**Supplementary Note: Stepwise side-chain swaps in a 77-residue minibinder against a mitochondrial inner membrane protease subunit**

The surface covered by the binder is a largely greasy one on the target, a mitochondrial inner membrane protease subunit from Protostomia (the sequence may be a single domain of it). One side of it is helical, with V12, V15, T16, Y19, A20, T23 and F27 forming a stripe that begins near the basic K8 and ends near the acidic E28. The other side is built from strands, where V34, V35, C36 and I50 lie close to F33, K48, I70, H80, C82 and W140. A loop containing G38, S40 and M41 borders the strands.

Target sequence: MFSKPVYKFLSVLGVTLQYACVTHCAFEYIGDFVVCSGPSMEPAIYSKDILFTEHISTRLGWFRKGDIIISKCPSNPKQHICKRLVGLPGDTIRHGFTTHTVPIGHVWLEGDNSSNSTDSRIYGPVPQGLLRGRAICRVWPLSDVTLLTT

The starting binder met this surface with three elements. Helix 1 placed I17, A21, P24 and I25 against the target's V35, I50 and W140. Helix 2 ran along the target's helical stripe, with E55 paired to K8 and R71 paired to E28 and D32. A short strand, V74 to V76, together with its flanking residues, joined the target's strands through backbone hydrogen bonds.

Starting binder sequence: DNEDKKKYKKEYEEEEIEEEARKPIVRAFLKIIAKIIIKVIEKNDDNDETKEAAEEVVIAFSVFTVEIAERMRVVVA

Here is the predicted structure of the unmutated complex.
Amino acid sequence: MFSKPVYKFLSVLGVTLQYACVTHCAFEYIGDFVVCSGPSMEPAIYSKDILFTEHISTRLGWFRKGDIIISKCPSNPKQHICKRLVGLPGDTIRHGFTTHTVPIGHVWLEGDNSSNSTDSRIYGPVPQGLLRGRAICRVWPLSDVTLLTT
Amino acid sequence: DNEDKKKYKKEYEEEEIEEEARKPIVRAFLKIIAKIIIKVIEKNDDNDETKEAAEEVVIAFSVFTVEIAERMRVVVA
Repeated sequence: MFSKPVYKFLSVLGVTLQYACVTHCAFEYIGDFVVCSGPSMEPAIYSKDILFTEHISTRLGWFRKGDIIISKCPSNPKQHICKRLVGLPGDTIRHGFTTHTVPIGHVWLEGDNSSNSTDSRIYGPVPQGLLRGRAICRVWPLSDVTLLTT
Repeated sequence: DNEDKKKYKKEYEEEEIEEEARKPIVRAFLKIIAKIIIKVIEKNDDNDETKEAAEEVVIAFSVFTVEIAERMRVVVA
């Protein structure tokens, strides 16, 4: 026969476990937070900005031009990048005197800060399987909370 | 040797950025949790059902805060 404090402890543990499981799945499959480092998306996103990203659009393949995308880096898959989706499959992207057509199953990513961005202009189209999320809003700094959707 | 030093510095910088990003979010959620606890103590000293609901809300926010802190990662812009 357990004491009243023991029953309370077991109840709290059970509720904690339930919320831990639900929260873990929510972050894994629905949305997550990331911190940005680097200048390539200025002035839309600055270094140390914290973004809320969603995974649903990328899991379902629902991309639009203008979306800010979190993706694995094609040249170093252990690293994640944050760039703007500029081209969809079939689009022709012009860069100087050259043109690139975005292949099926790929997207073209560019940083907003063109003079200071390593993106598809350097490593080419990015396979859609590398895309991990779409940034919805900046949540930090609190003085600069804003939506990043168009 | 130089490659190793660059790799170590990059990893250390990323960990530092992640740590600094965690602090304001965690602090904000802890303030919310504290406000909920204080309001429950001030407002309702007789109702066990209200206290259990408040405890559940505190647990949920605490779990949510821990998950954010553990999952925070750097993306390169």

Both the structures and the verdicts below are a prediction model's reading of the interface; nothing here was measured at the bench. Each step was compared with the template, meaning the best design so far.

Step 1. The swaps were V63A + R71H, both in helix 2 of the binder. I'd call the pair a loser for predicted binding to the target, and the template stayed as it was. V63 had packed against the target's Y19, A20 and T23, whereas A63 kept only Y19. R71 had formed salt bridges with the target's E28 and D32 while lying against F27; H71 kept F27 and gained a hydrogen bond to H24, but lost both salt bridges. The likely reason is lost greasy contact combined with lost charge pairing, though the two swaps were not separated.

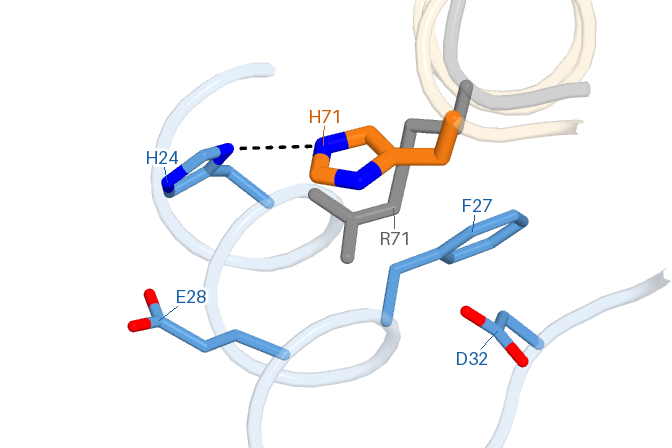
Close-up of R71H, with the old side chain in gray, the new one in orange and the target's H24, F27, E28 and D32 in blue. Only one of the repeated predictions is pictured each time, with dashes for its possible hydrogen bonds; some don't hold up in repeat predictions, and the text doesn't count them.

Step 2. The swaps were E52L + E67Q, again in helix 2. This variant behaved as a binder equivalent to the template in the predictions, so the template was kept. E52 had no steady partner on the target, and L52 only grazed K8. E67 had rested on the target's T23 and F27; Q67 held these, added H24, and formed hydrogen bonds to the T23 side chain and to the backbone of A20 and H24. Those extra polar contacts brought no predicted gain, perhaps because they merely replaced bonds to water.

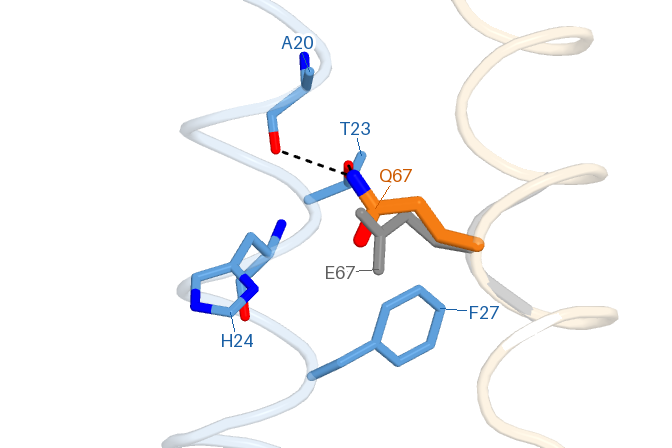
Close-up of E67Q in the E52L + E67Q variant, with the target's A20, T23, H24 and F27.

Step 3. The swaps were E55L + E67Q, on the same template. It seems that this variant would bind the target about as strongly as the template, which therefore did not change. E55 had paired with the target's K8, and L55 made only faint contact with K8 and V12. The binder's E52, however, took up a salt bridge with K8, which may have made up for the loss. Q67 packed on the target's T23, H24 and F27 and bonded to the backbone of A20, while A21 in helix 1 lost its contact with I50.

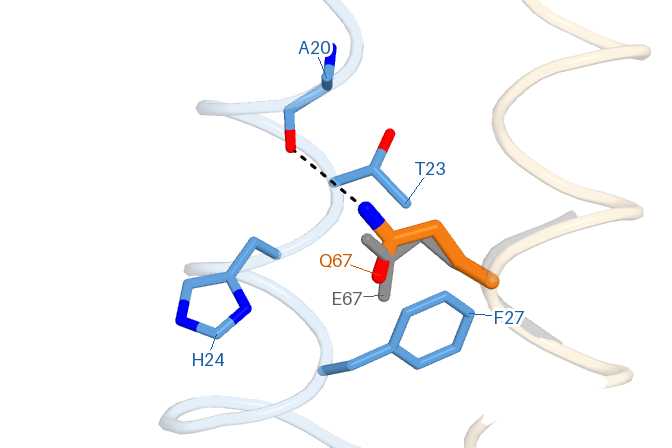
Close-up of E67Q in the E55L + E67Q variant, with the target's A20, T23, H24 and F27.

Step 4. The swaps were E56K + F64I, both on the face of helix 2 that meets the target's helical stripe. E56K + F64I: a better binder by prediction, and it became the new template. E56 had packed on the target's V15 and Y19 and hydrogen-bonded to Y19; K56 kept the packing without the bond. F64 had packed on F27, and I64 touched T23 and F27 only lightly. Nearby, I59 gained contact with Y19 and R71 with D32, while M72 let go of F33. These modest changes don't clearly account for the improvement, and the two swaps cannot be credited separately.

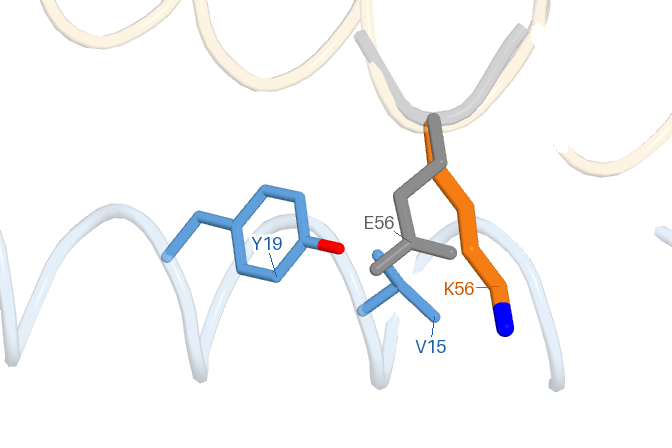
Close-up of E56K, with the target's V15 and Y19.

Step 5. The swap was K56I, at the helix 2 position just altered. The predicted change in binding was a decrease, so the template with K56 stood. K56 had packed on both V15 and Y19 of the target, while I56 reached only Y19. Isoleucine is shorter than lysine and carries no charge, which may explain the lost reach to V15. M72 regained F33, but that did not rescue the variant.

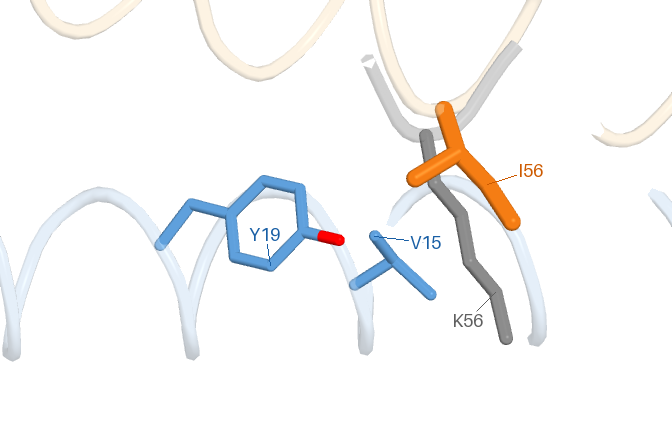
Close-up of K56I, with the target's V15 and Y19.

Step 6. The swaps were E67Q + R71H, one helical turn apart in helix 2. I'd call this pair a loser for binding the target, as far as the model can tell, and the template was retained. E67 had packed on the target's T23, H24 and F27 with a hydrogen bond to H24; Q67 kept only the packing on H24 and F27. R71 had bridged E28 and D32, and H71 was left with F27 alone. The loss of arginine's charge pairing with two acids is a plausible cause, although the glutamine came along with it.

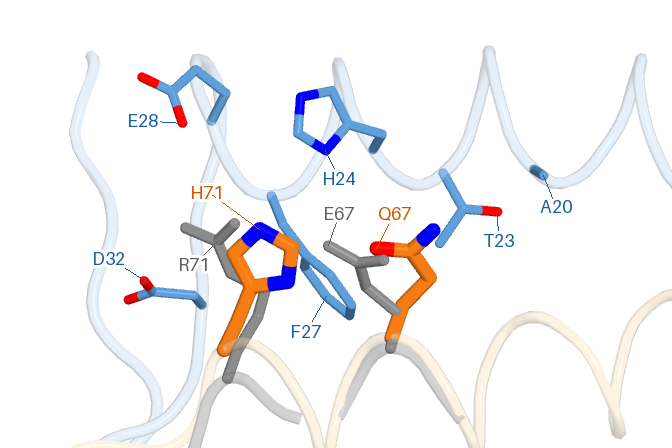
Close-up of E67Q and R71H, with the target's A20, T23, H24, F27, E28 and D32.

Step 7. The swap was I17D, in helix 1 of the binder, facing the target's strands. The variant behaved as a compromised binder in the predictions, and the template was unchanged. I17 had packed on V35 and K48, but D17 lost V35 and only brushed K48, with no salt bridge modelled. A21 also lost I50, and V74 lost V35. An acidic side chain is probably a poor match for the greasy V35, even with a lysine close by.

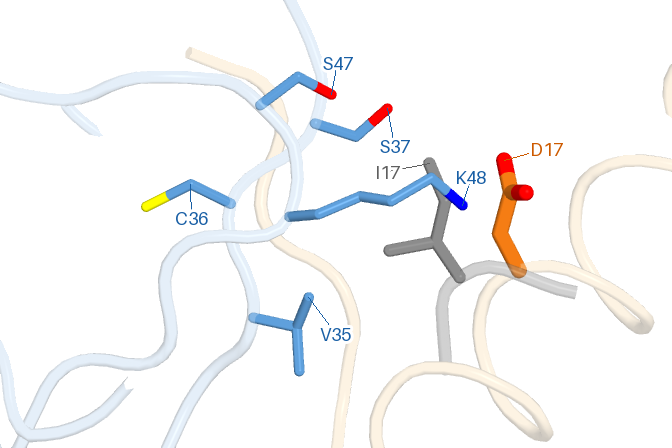
Close-up of I17D, with the target's V35, C36, S37, S47 and K48.

Step 8. The swaps were K56M in helix 2 and V75A in the binder's strand. It seems that this variant would bind the target less strongly than the template, which was kept. M56 made only weak contact with V15 and Y19, where K56 had packed on both. V75 had filled a pocket lined by V34, C36, I70, H80 and C82; A75 reached only I70 and H80, though its backbone bonds to V35 and S37 survived. Alanine's smaller size probably left that pocket underfilled, but the share due to each swap is unknown.

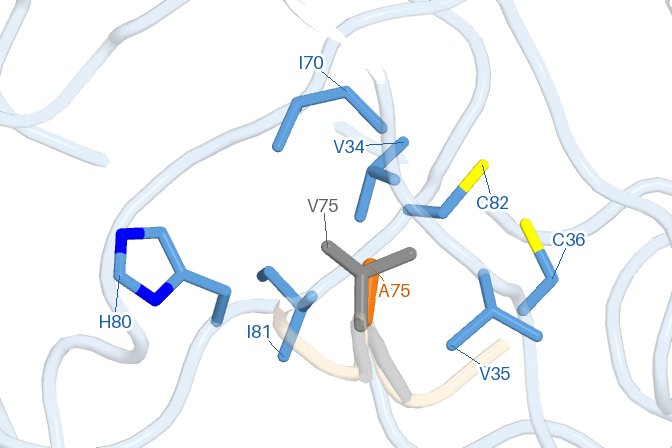
Close-up of V75A, with the target's V34, V35, C36, I70, H80, I81 and C82.

Step 9. The swap was A21V, in helix 1. A21V: a worse binder by prediction, leaving the template in place. Both A21 and V21 packed on the target's V35 and I50, so the position itself gained no new partner. Its neighbors suffered instead, as I17 lost V35 and P24 lost W140. One inference is that the bulkier valine took up room that the rest of helix 1 needed to stay close.

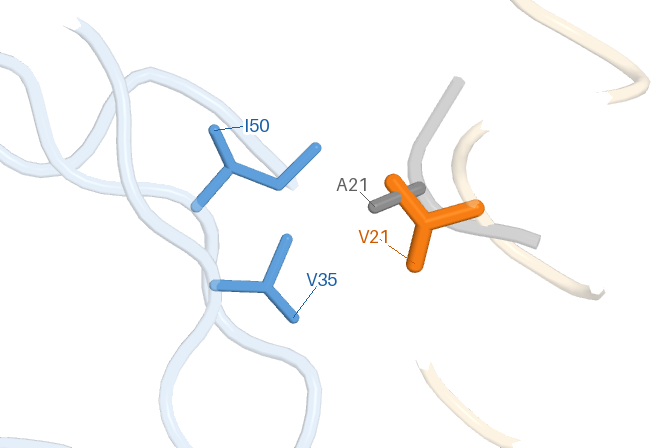
Close-up of A21V, with the target's V35 and I50.

Step 10. The swap was A60K, in the middle of helix 2. The predicted change in binding was again a decrease, and the template was not replaced. A60 and K60 both packed on the target's Y19, but with K60 present the neighboring K56 lost its own contact with that tyrosine. A long, charged side chain may be too large for this spot, and it also sets a second positive charge near K56.

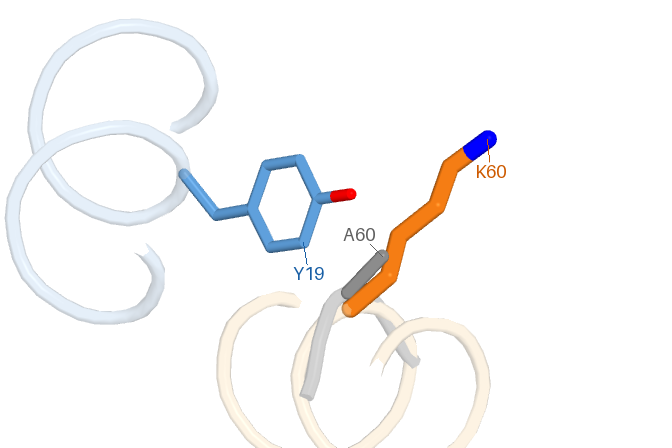
Close-up of A60K, with the target's Y19.

Step 11. The swap was I68Y, in helix 2 near its end. I'd call it a loser for binding the target by a large predicted margin, and the template held. I68 had packed between two target phenylalanines, F27 and F33. With Y68 the model could not settle on a trustworthy placement of the binder, so there are no new contacts to compare. Tyrosine is larger than isoleucine and carries a polar hydroxyl, so it may not fit this greasy site.

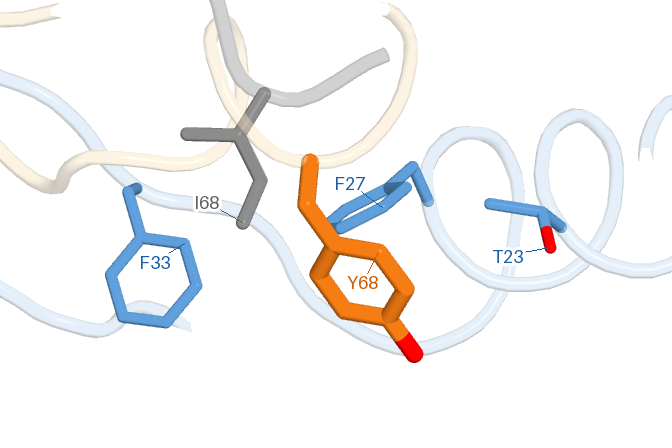
Close-up of I68Y, laid onto the earlier design's pose, with the target's T23, F27 and F33.

Step 12. The swap was R71F, in the last turn of helix 2. The variant behaved as a compromised binder in the predictions, and the template was kept. R71 had packed on F27 and D32 and bridged E28 and D32; F71 packed on H24, F27 and E28 instead. The added aromatic contact apparently did not repay the lost salt bridges, since phenylalanine has no charge to offer the two acids. I17 also lost K48, and M72 lost V35.

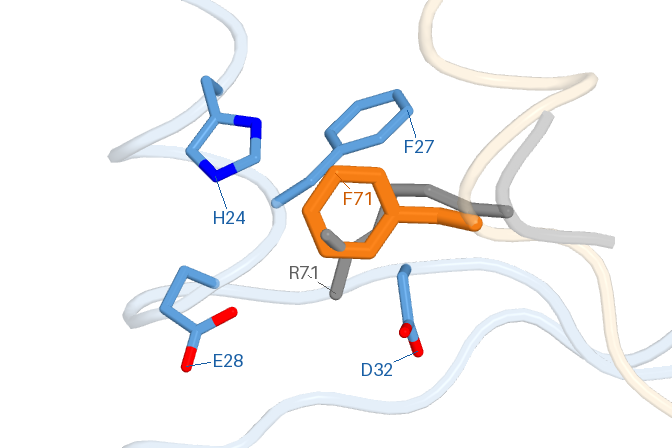
Close-up of R71F, with the target's H24, F27, E28 and D32.

Step 13. The swap was P24I, in helix 1. It seems that this variant would bind the target more strongly than the template, and it became the new one. P24 had packed on W140 alone, while I24 held W140 and added I50. The binder's E20 also formed a salt bridge with K48, and I64 now packed on F27. Isoleucine's larger greasy side chain is a reasonable explanation for the added contact.

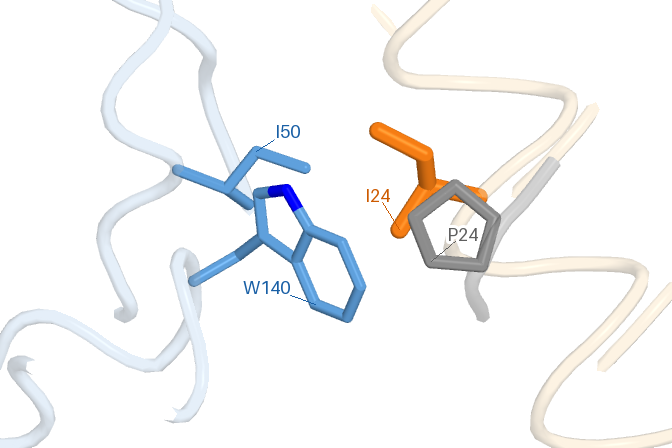
Close-up of P24I, with the target's I50 and W140.

Step 14. The swaps were A54I + E67Q, both in helix 2. A54I + E67Q: no change in predicted binding, so the template from the previous step remained. Neither A54 nor I54 had a steady partner on the target. Q67 kept the packing of E67 on T23, H24 and F27, and hydrogen-bonded to T23 and to the backbone of A20 and H24. I64 lost F27, which may have offset those bonds.

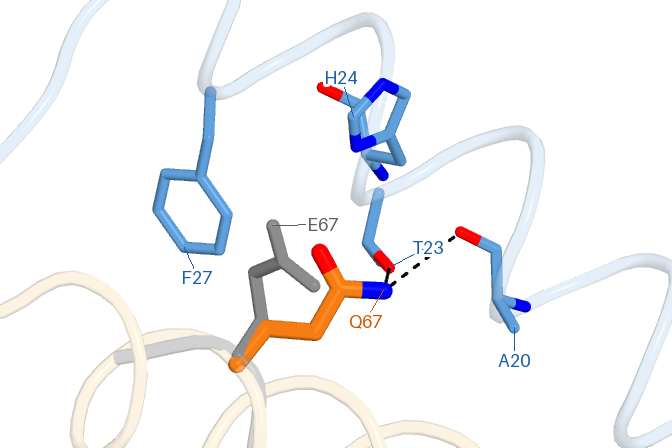
Close-up of E67Q in the A54I + E67Q variant, with the target's A20, T23, H24 and F27.

Step 15. The swaps were R71H in helix 2 and A77N at the binder's final residue. The predicted change in binding was a decrease, and the template was unchanged. H71 kept F27 but lost the salt bridges to E28 and D32. N77 packed on G38 and S40 as well as M41, yet had fewer backbone bonds to the target's loop than A77. The lost charge pairing is the likelier cause, though A77N was never tested alone.

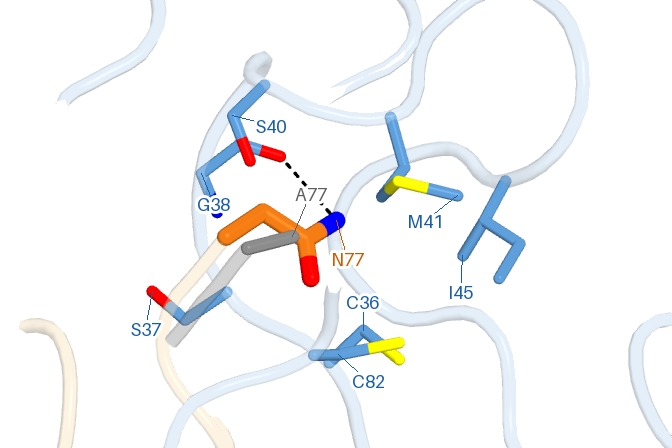
Close-up of A77N, with the target's C36, S37, G38, S40, M41, I45 and C82.

Step 16. The swap was E16R, in helix 1. I'd call it neutral for binding the target, by prediction, and the template stayed. Neither E16 nor R16 had a steady contact with the target, which fits the absence of any effect even though the charge was reversed.

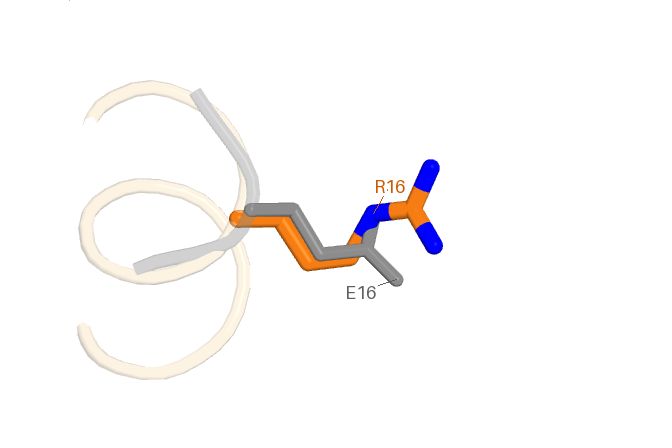
Close-up of E16R, with no target residue close enough to be drawn.

The best design overall was therefore the template set at step 13, which carries E56K, F64I and P24I. It was predicted to bind far better than the starting binder, with a confidently modelled interface.

Final binder sequence: DNEDKKKYKKEYEEEEIEEEARKIIVRAFLKIIAKIIIKVIEKNDDNDETKEAAEKVVIAFSVITVEIAERMRVVVA

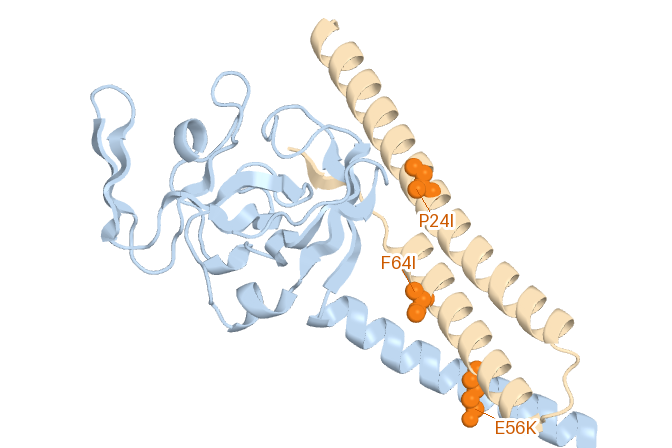
The whole final complex, with the target in pale blue, the binder in pale orange and the side chains that differ from the start as orange spheres.

Taken together, the predictions favor a binder that answers this target with greasy side chains of the right size and a few well-placed charges. In helix 1, position 17 wants a greasy residue against V35, not an acid; position 21 wants to stay as small as alanine; and position 24 gains from isoleucine, which reaches both I50 and W140. In helix 2, position 60 should stay small beside Y19, and position 68 should keep isoleucine between F27 and F33, since tyrosine there was the most damaging swap. Position 71 wants arginine facing E28 and D32: phenylalanine alone was predicted to be worse, and so was every combination containing histidine. Lysine suits position 56 better than isoleucine, and probably better than methionine, although its advantage over the original glutamate was seen only alongside F64I. Valine at 63 and 75 appears worth keeping, but alanine was tried at each only in company. Glutamine at 67 looked tolerable, though never tested alone, and its extra hydrogen bonds brought no predicted gain. Swaps at positions without steady target contact, such as 16, offered little. What to avoid, then, is charge or bulk forced into the greasy contacts, and the loss of the arginine that meets the target's acids.